Client: What chemical problem does this site on azurin, a bacterial copper protein, pose?

Consultant: The surface is largely nonpolar, with methionines, leucines and alanines around a few polar groups. A binder has to cover it closely without leaving those groups short of hydrogen-bond partners.

Client: Here is the target: MQYDNNELTAPATCKEITVTLHHTGKLAKEAMGHNWVLVNTPDVAAVANAGMAAGLASNYVAAGDKRVLAATKVVGGGESTSVTFSTAALKKGGSYAYLCTFPGHYALMHGTFKFE

And here is the starting 65-residue minibinder: DRPARALAEFRREVLREYGEEKAAEVARSPFAFGRSMPAAGDGFFSKDIPERIQRLFLRVLREMQ

Folding the sequences together gives this model.
Amino acid sequence: MQYDNNELTAPATCKEITVTLHHTGKLAKEAMGHNWVLVNTPDVAAVANAGMAAGLASNYVAAGDKRVLAATKVVGGGESTSVTFSTAALKKGGSYAYLCTFPGHYALMHGTFKFE
Amino acid sequence: DRPARALAEFRREVLREYGEEKAAEVARSPFAFGRSMPAAGDGFFSKDIPERIQRLFLRVLREMQ
Repeated sequence: MQYDNNELTAPATCKEITVTLHHTGKLAKEAMGHNWVLVNTPDVAAVANAGMAAGLASNYVAAGDKRVLAATKVVGGGESTSVTFSTAALKKGGSYAYLCTFPGHYALMHGTFKFE
Repeated sequence: DRPARALAEFRREVLREYGEEKAAEVARSPFAFGRSMPAAGDGFFSKDIPERIQRLFLRVLREMQ
């Protein structure tokens, strides 16, 4: 269980980015759901914990969490989801991370996002 | 069978550390135990959770995906 990569890079000249997540497992989203959530690197633990408390109905992302820069919904095995987001809030060379916020998954499912 | 063995070992350690009620919760829903595993940052869980419990939980996730 992990993302295909532990690093993603987008050129700083991009104004809009689309990330697609494919869940290649077999279990339903209630048991083994996955999402892709982008944050500033220092916020990983706080967003993960707030998402855990928010529950599956909120796709494990707390409503109005301003630390979340982009997020997909939670998907189960065999499903795919995408998010398209503006880069207006990103800074070239900034420190960004992505994670799965399904409870406990972030320890195995996280990576670095480079905006260069 | 590796998944069954991973779960049995995890349940046994949860029983030892937290008692019968928590172990019964794991038996019903081992993946839901993640709700007892707050993040501490950089791929680690809270230090209040014994390292062995953390490792066994992650093994269950990997084996039973």

Consultant: All structures and binding effects here are computed estimates, with no experimental test behind them. The starting design is the current lead until a mutant improves on it.

Client: Tell me if F31Y/P38L/G41L compromises binding.

Consultant: Yes, predicted binding is severely compromised. Binder F31 lies against target L27, A31 and M32, while loop residues P38 and G41 only graze azurin. The mutant has no reliable pose, but a hydroxyl on that nonpolar patch or a bulkier loop could be responsible.

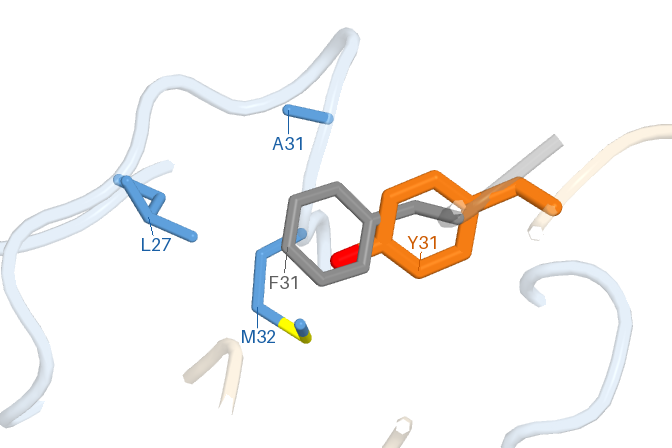
F31Y beside target L27, A31 and M32, with the old side chain gray, the new one orange and target residues blue. These views use one predicted model apiece and draw its polar contacts as dashes; the description keeps to bonds found in a majority of the models.

Client: Does A40M/G41W/L58V undermine what the current lead does well?

Consultant: Yes, it undermines modelled binding. The backbone of binder A40 hydrogen-bonds to target Y106, and helical L58 rests on target A107 and L108. The new contacts are uncertain; tryptophan may crowd the loop, or valine may fall short.

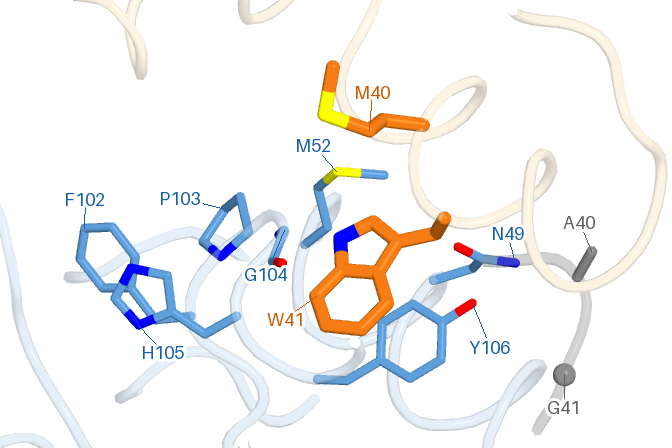
G41W and A40M overlaid on the earlier pose, near target N49, M52 and Y106.

Client: Judge R35K/A39E/Q65Y: does binding drop?

Consultant: Yes, it is predicted to drop sharply. Binder R35, A39 and Q65 hydrogen-bond to target Y60, N49 and M1 respectively. No dependable pose emerges, though glutamate might put an unpaired charge against target A45 and Y106.

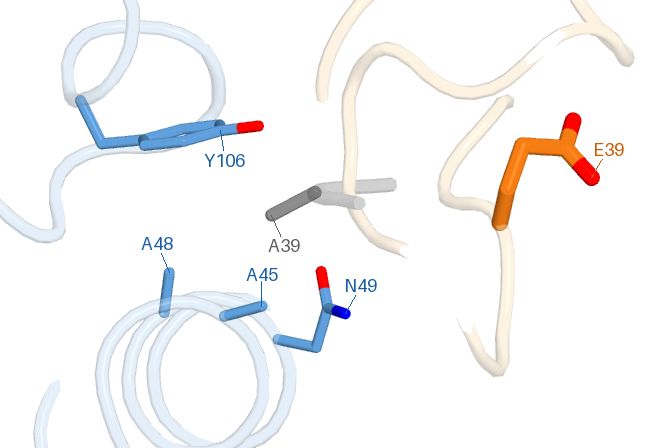
A39E overlaid on the earlier pose, near target A45, N49 and Y106.

Client: Is binding enhanced by F31L/A40M/R62K?

Consultant: No, it is essentially unaltered in the prediction. Binder L31 keeps target A31 and M32 but loses L27, and K62 settles against target L108. Binder M40 gives up the bond to target Y106, and binder F45 loses its packing. These contacts may be dispensable, or their loss offset. The edits are not kept.

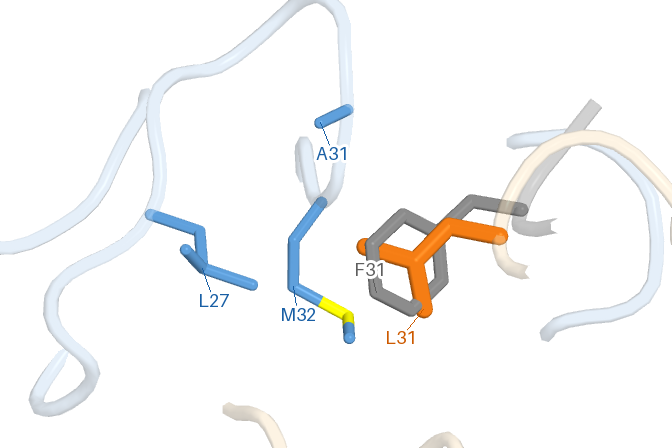
F31L beside target L27, A31 and M32.

Client: Does R35S/L61M reduce affinity?

Consultant: Yes, computed affinity seems to decrease. Binder R35 reaches target Y60 and P103, while L61, on the last helix, nestles among target M1, H105 and L108. The mutant's placement is unclear, but serine is probably too short to replace arginine.

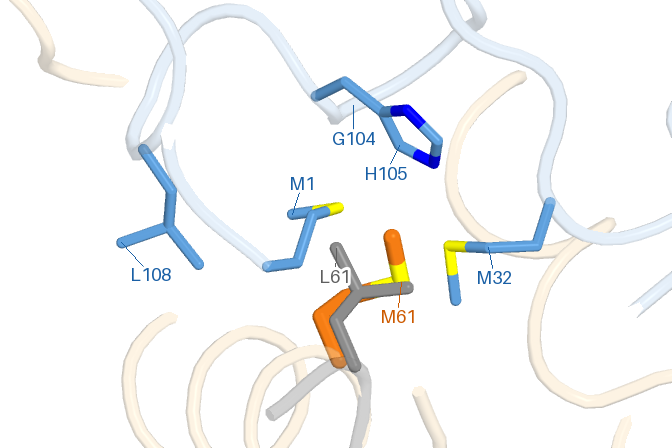
L61M among target M1, H105 and L108.

Client: Tell me if F31V/G34L compromises binding.

Consultant: Yes, modelled binding is compromised, with no trustworthy pose. Valine may cover less of the patch under binder F31. Binder G34, on the same helix, skims target M52, P103 and G104, where leucine may not fit.

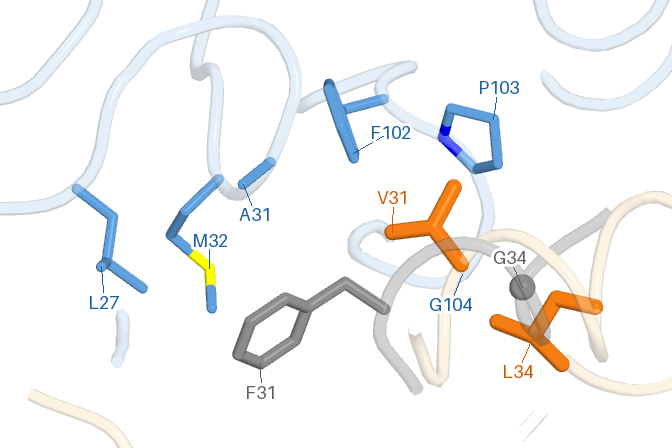
F31V and G34L overlaid on the earlier pose, near target L27, M32 and P103.

Client: Does G34L/R35E/L58E undermine the current lead?

Consultant: Yes, it weakens predicted binding, and the new contacts are unresolved. Besides enlarging binder G34, it reverses the charge beside target Y60 and brings a carboxylate to nonpolar target A107 and L108. Any of these could hurt.

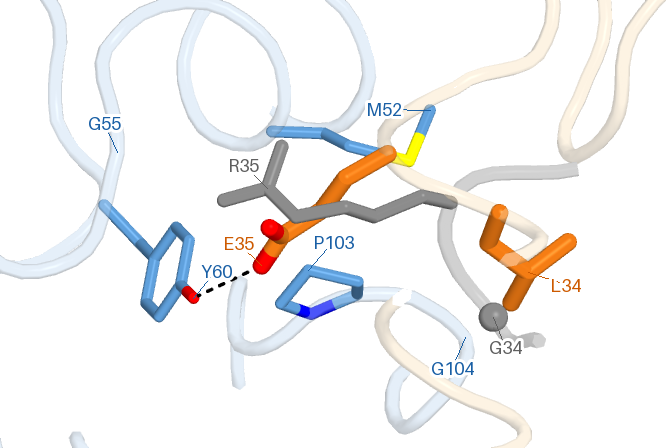
R35E and G34L near target M52, Y60 and P103.

Client: Judge A40L/F44Y: does binding drop?

Consultant: Yes, it is expected to drop. Binder A40 and F44 both bond to target Y106 through their backbones. Larger side chains might shift that loop, but there is no firm pose to show it.

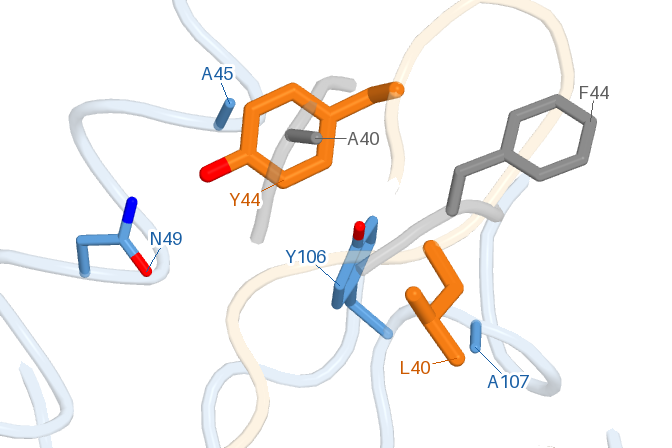
F44Y and A40L overlaid on the earlier pose, near target A45, Y106 and A107.

Client: Is binding enhanced by A39F/L58R?

Consultant: No, predicted binding is diminished, and the pose is uncertain. Binder A39 tucks against target A45 and Y106, where a rigid ring may be awkward. Arginine also brings charge to the nonpolar contact made by binder L58.

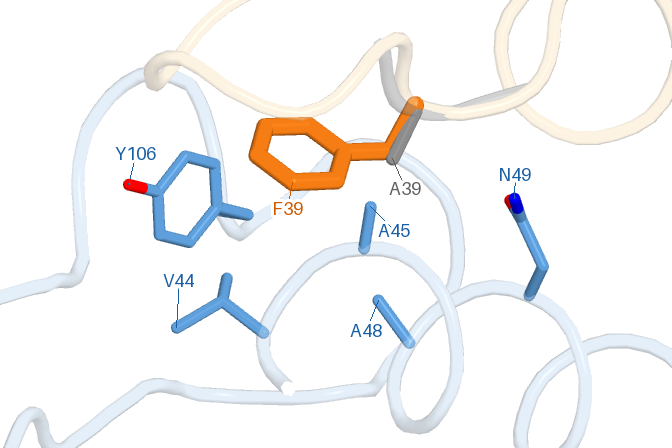
A39F near target V44, A45, N49 and Y106.

Client: Does L58P/M64F reduce affinity?

Consultant: Yes, computed affinity seems to fall steeply, with no convincing pose. Proline probably distorts the helix that meets target A107 and L108. Binder M64 only brushes target L27 and M32, and its replacement cannot be judged separately.

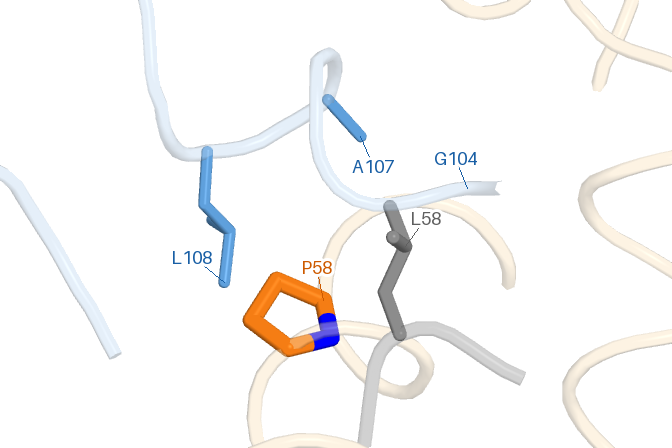
L58P beside target G104, A107 and L108.

Client: Tell me if F31I/A39M compromises binding.

Consultant: Yes, binding is compromised in the model, and the new contacts are unknown. Isoleucine branches near the backbone and may fit target A31 and M32 poorly, though the longer side chain beside target A45 and Y106 could also contribute.

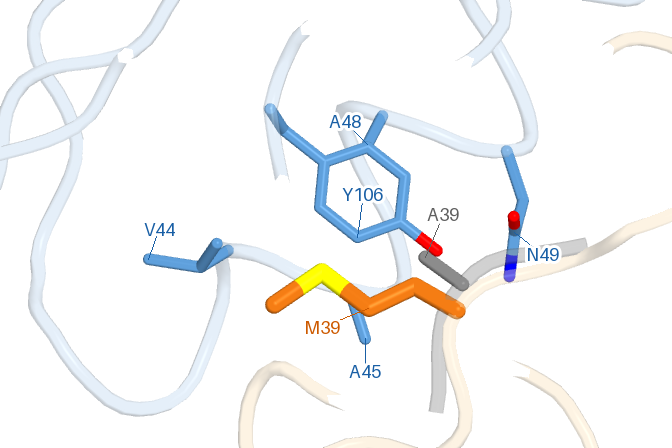
A39M near target V44, A45, N49 and Y106.

Client: Does A40G/F45L undermine what the current lead does well?

Consultant: No, it builds on it with a large predicted gain, and becomes the current lead. Binder L45 gives up the ring's packing against target G104, Y106 and A107, and binder F57 leaves target G104. Backbone bonds to target Y106 disappear at binder positions 40 and 44 and appear at M37 and P38, while binder F44 gains target H110. A flexible glycine and a smaller side chain may together let the loop reseat.

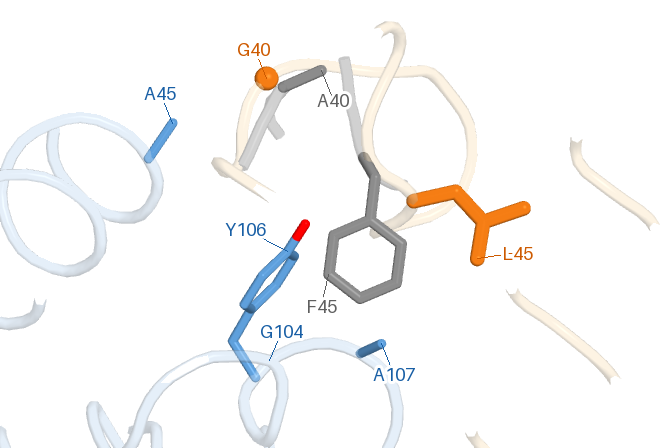
F45L and A40G near target A45, G104, Y106 and A107.

Client: Judge A39F/F44Q: does binding drop?

Consultant: Yes, predicted binding drops heavily. Binder F44 now lies against target Y106 and H110, and polar glutamine probably cannot replace that ring. Phenylalanine at binder position 39 may add crowding, but the mutant cannot be placed reliably.

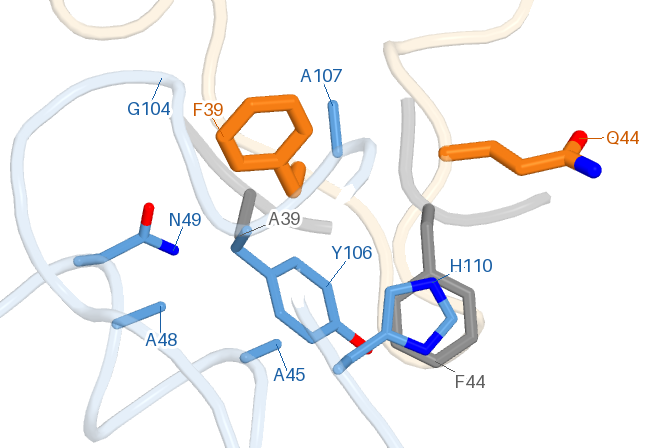
A39F and F44Q near target A45, Y106 and H110.

Client: Is binding enhanced by A39V/R62D?

Consultant: No, modelled binding is greatly diminished. Binder V39 keeps alanine's contacts and adds target A48, while D62 trades packing against target L108 for a hydrogen bond to the target M1 backbone. These contacts don't explain so large a loss; charge reversal or valine's branching might.

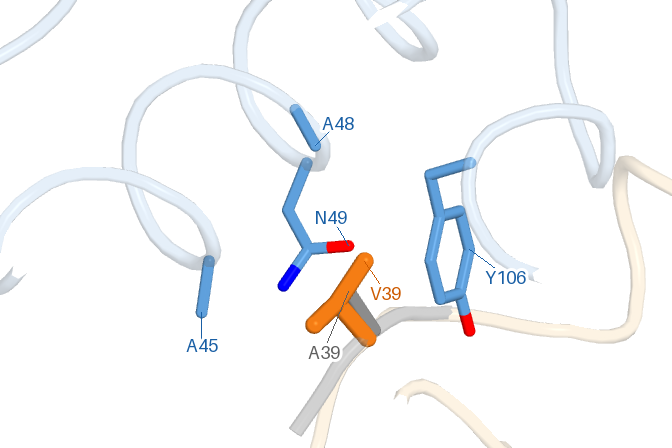
A39V beside target A45, A48, N49 and Y106.

Client: Does F31L/Q65S reduce affinity?

Consultant: No, predicted affinity seems to increase, making this the current lead. Binder L31 holds target A31 and M32 while releasing L27. Terminal S65 meets target M32 instead of M1, and binder L61 gains contact with target L108. The smaller pair may let the helices settle closer.

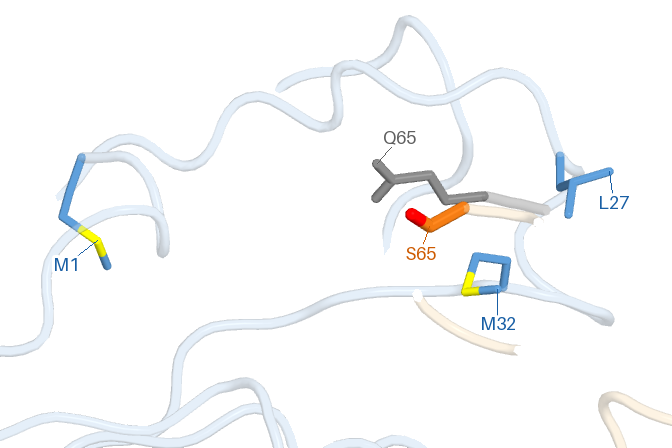
Q65S near target M1, L27 and M32.

Client: Tell me if R35Q/L45F/S65Y compromises binding.

Consultant: Yes, computed binding is badly compromised, with no clear pose. Glutamine may miss arginine's contacts with target Y60 and P103, restoring binder F45 may disturb the reseated loop, and tyrosine may crowd target M32.

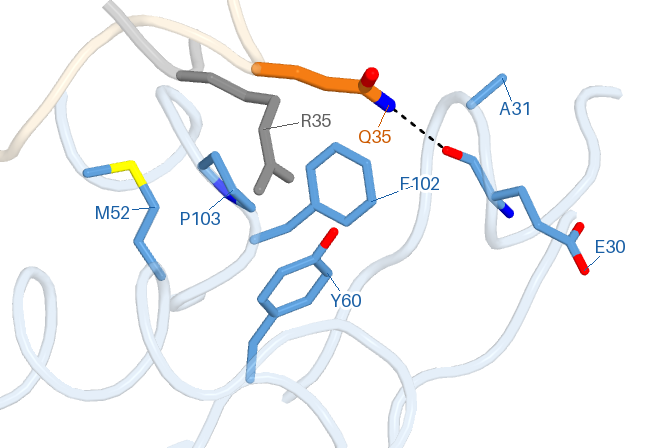
R35Q near target M52, Y60 and P103.

Client: Does A39M/L45A/L58M undermine the current lead?

Consultant: No, it builds on it in the prediction, and all three edits are kept. Binder M39 retains alanine's contacts and reaches target V44. Binder A45, like the leucine before it, only grazes target Y106, and M58 still covers target A107 and L108. The added packing may outweigh lost backbone bonds from binder P38 and S46 to target Y106. Since A39M loses alongside F31I, its value may depend on its surroundings.

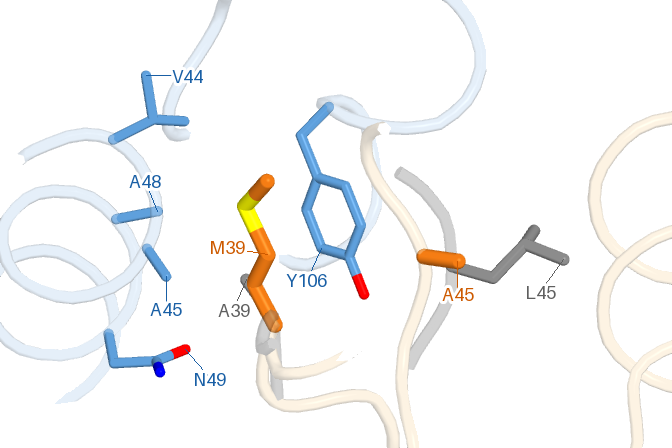
A39M and L45A near target V44, A45, N49 and Y106.

Client: Judge F44L/M58Y: does binding drop?

Consultant: Yes, it is predicted to drop sharply. Binder F44 touches target V44, Y106 and H110, whereas L44 finds no lasting contact. Binder M37 also loses its bond to target Y106, although M39 gains target A48. Binder Y58 still meets target A107 and L108, so the missing F44 ring is the likelier cause.

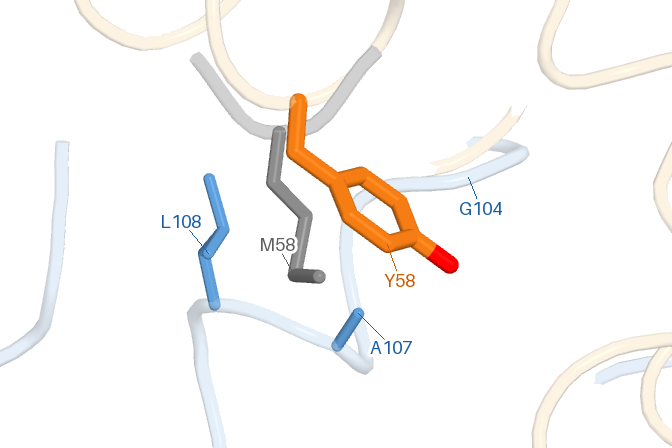
M58Y beside target G104, A107 and L108.

Client: Which design is best overall?

Consultant: The one carrying F31L/A39M/A40G/F45A/L58M/Q65S, predicted to bind far better than the start, with a confidently modelled interface: DRPARALAEFRREVLREYGEEKAAEVARSPLAFGRSMPMGGDGFASKDIPERIQRLFMRVLREMS

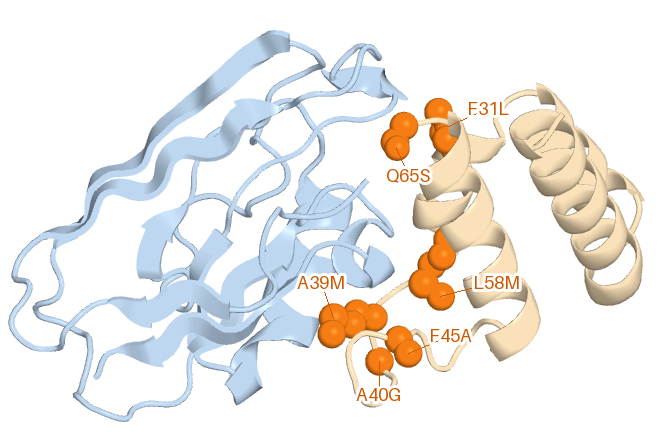
The final complex, with the target pale blue, the binder pale orange and side chains that differ from the start as orange spheres.

Client: What does this target want from a binder?

Consultant: The predictions favor a loop fitted around target Y106. In the binder, that means aromatic F44 against target V44, Y106 and H110, flexible nonpolar M39 beside it, and backbone hydrogen bonds from M37 to target Y106 and from M39 to target N49. Binder positions 40 and 45 are small.

On the binder's helices, they favor leucine at 31 for target A31 and M32, arginine at 35 beside target P103, and M58, L61 and the long side chain of R62 around target L108. Small, polar S65 finishes against target M32 and bonds to the target M1 backbone.

They disfavor charge or proline at binder position 58, bulk at 34 and 41, a ring or acid at 39, and replacing R35 or F44. Every mutant combines edits, so each of these preferences remains an inference.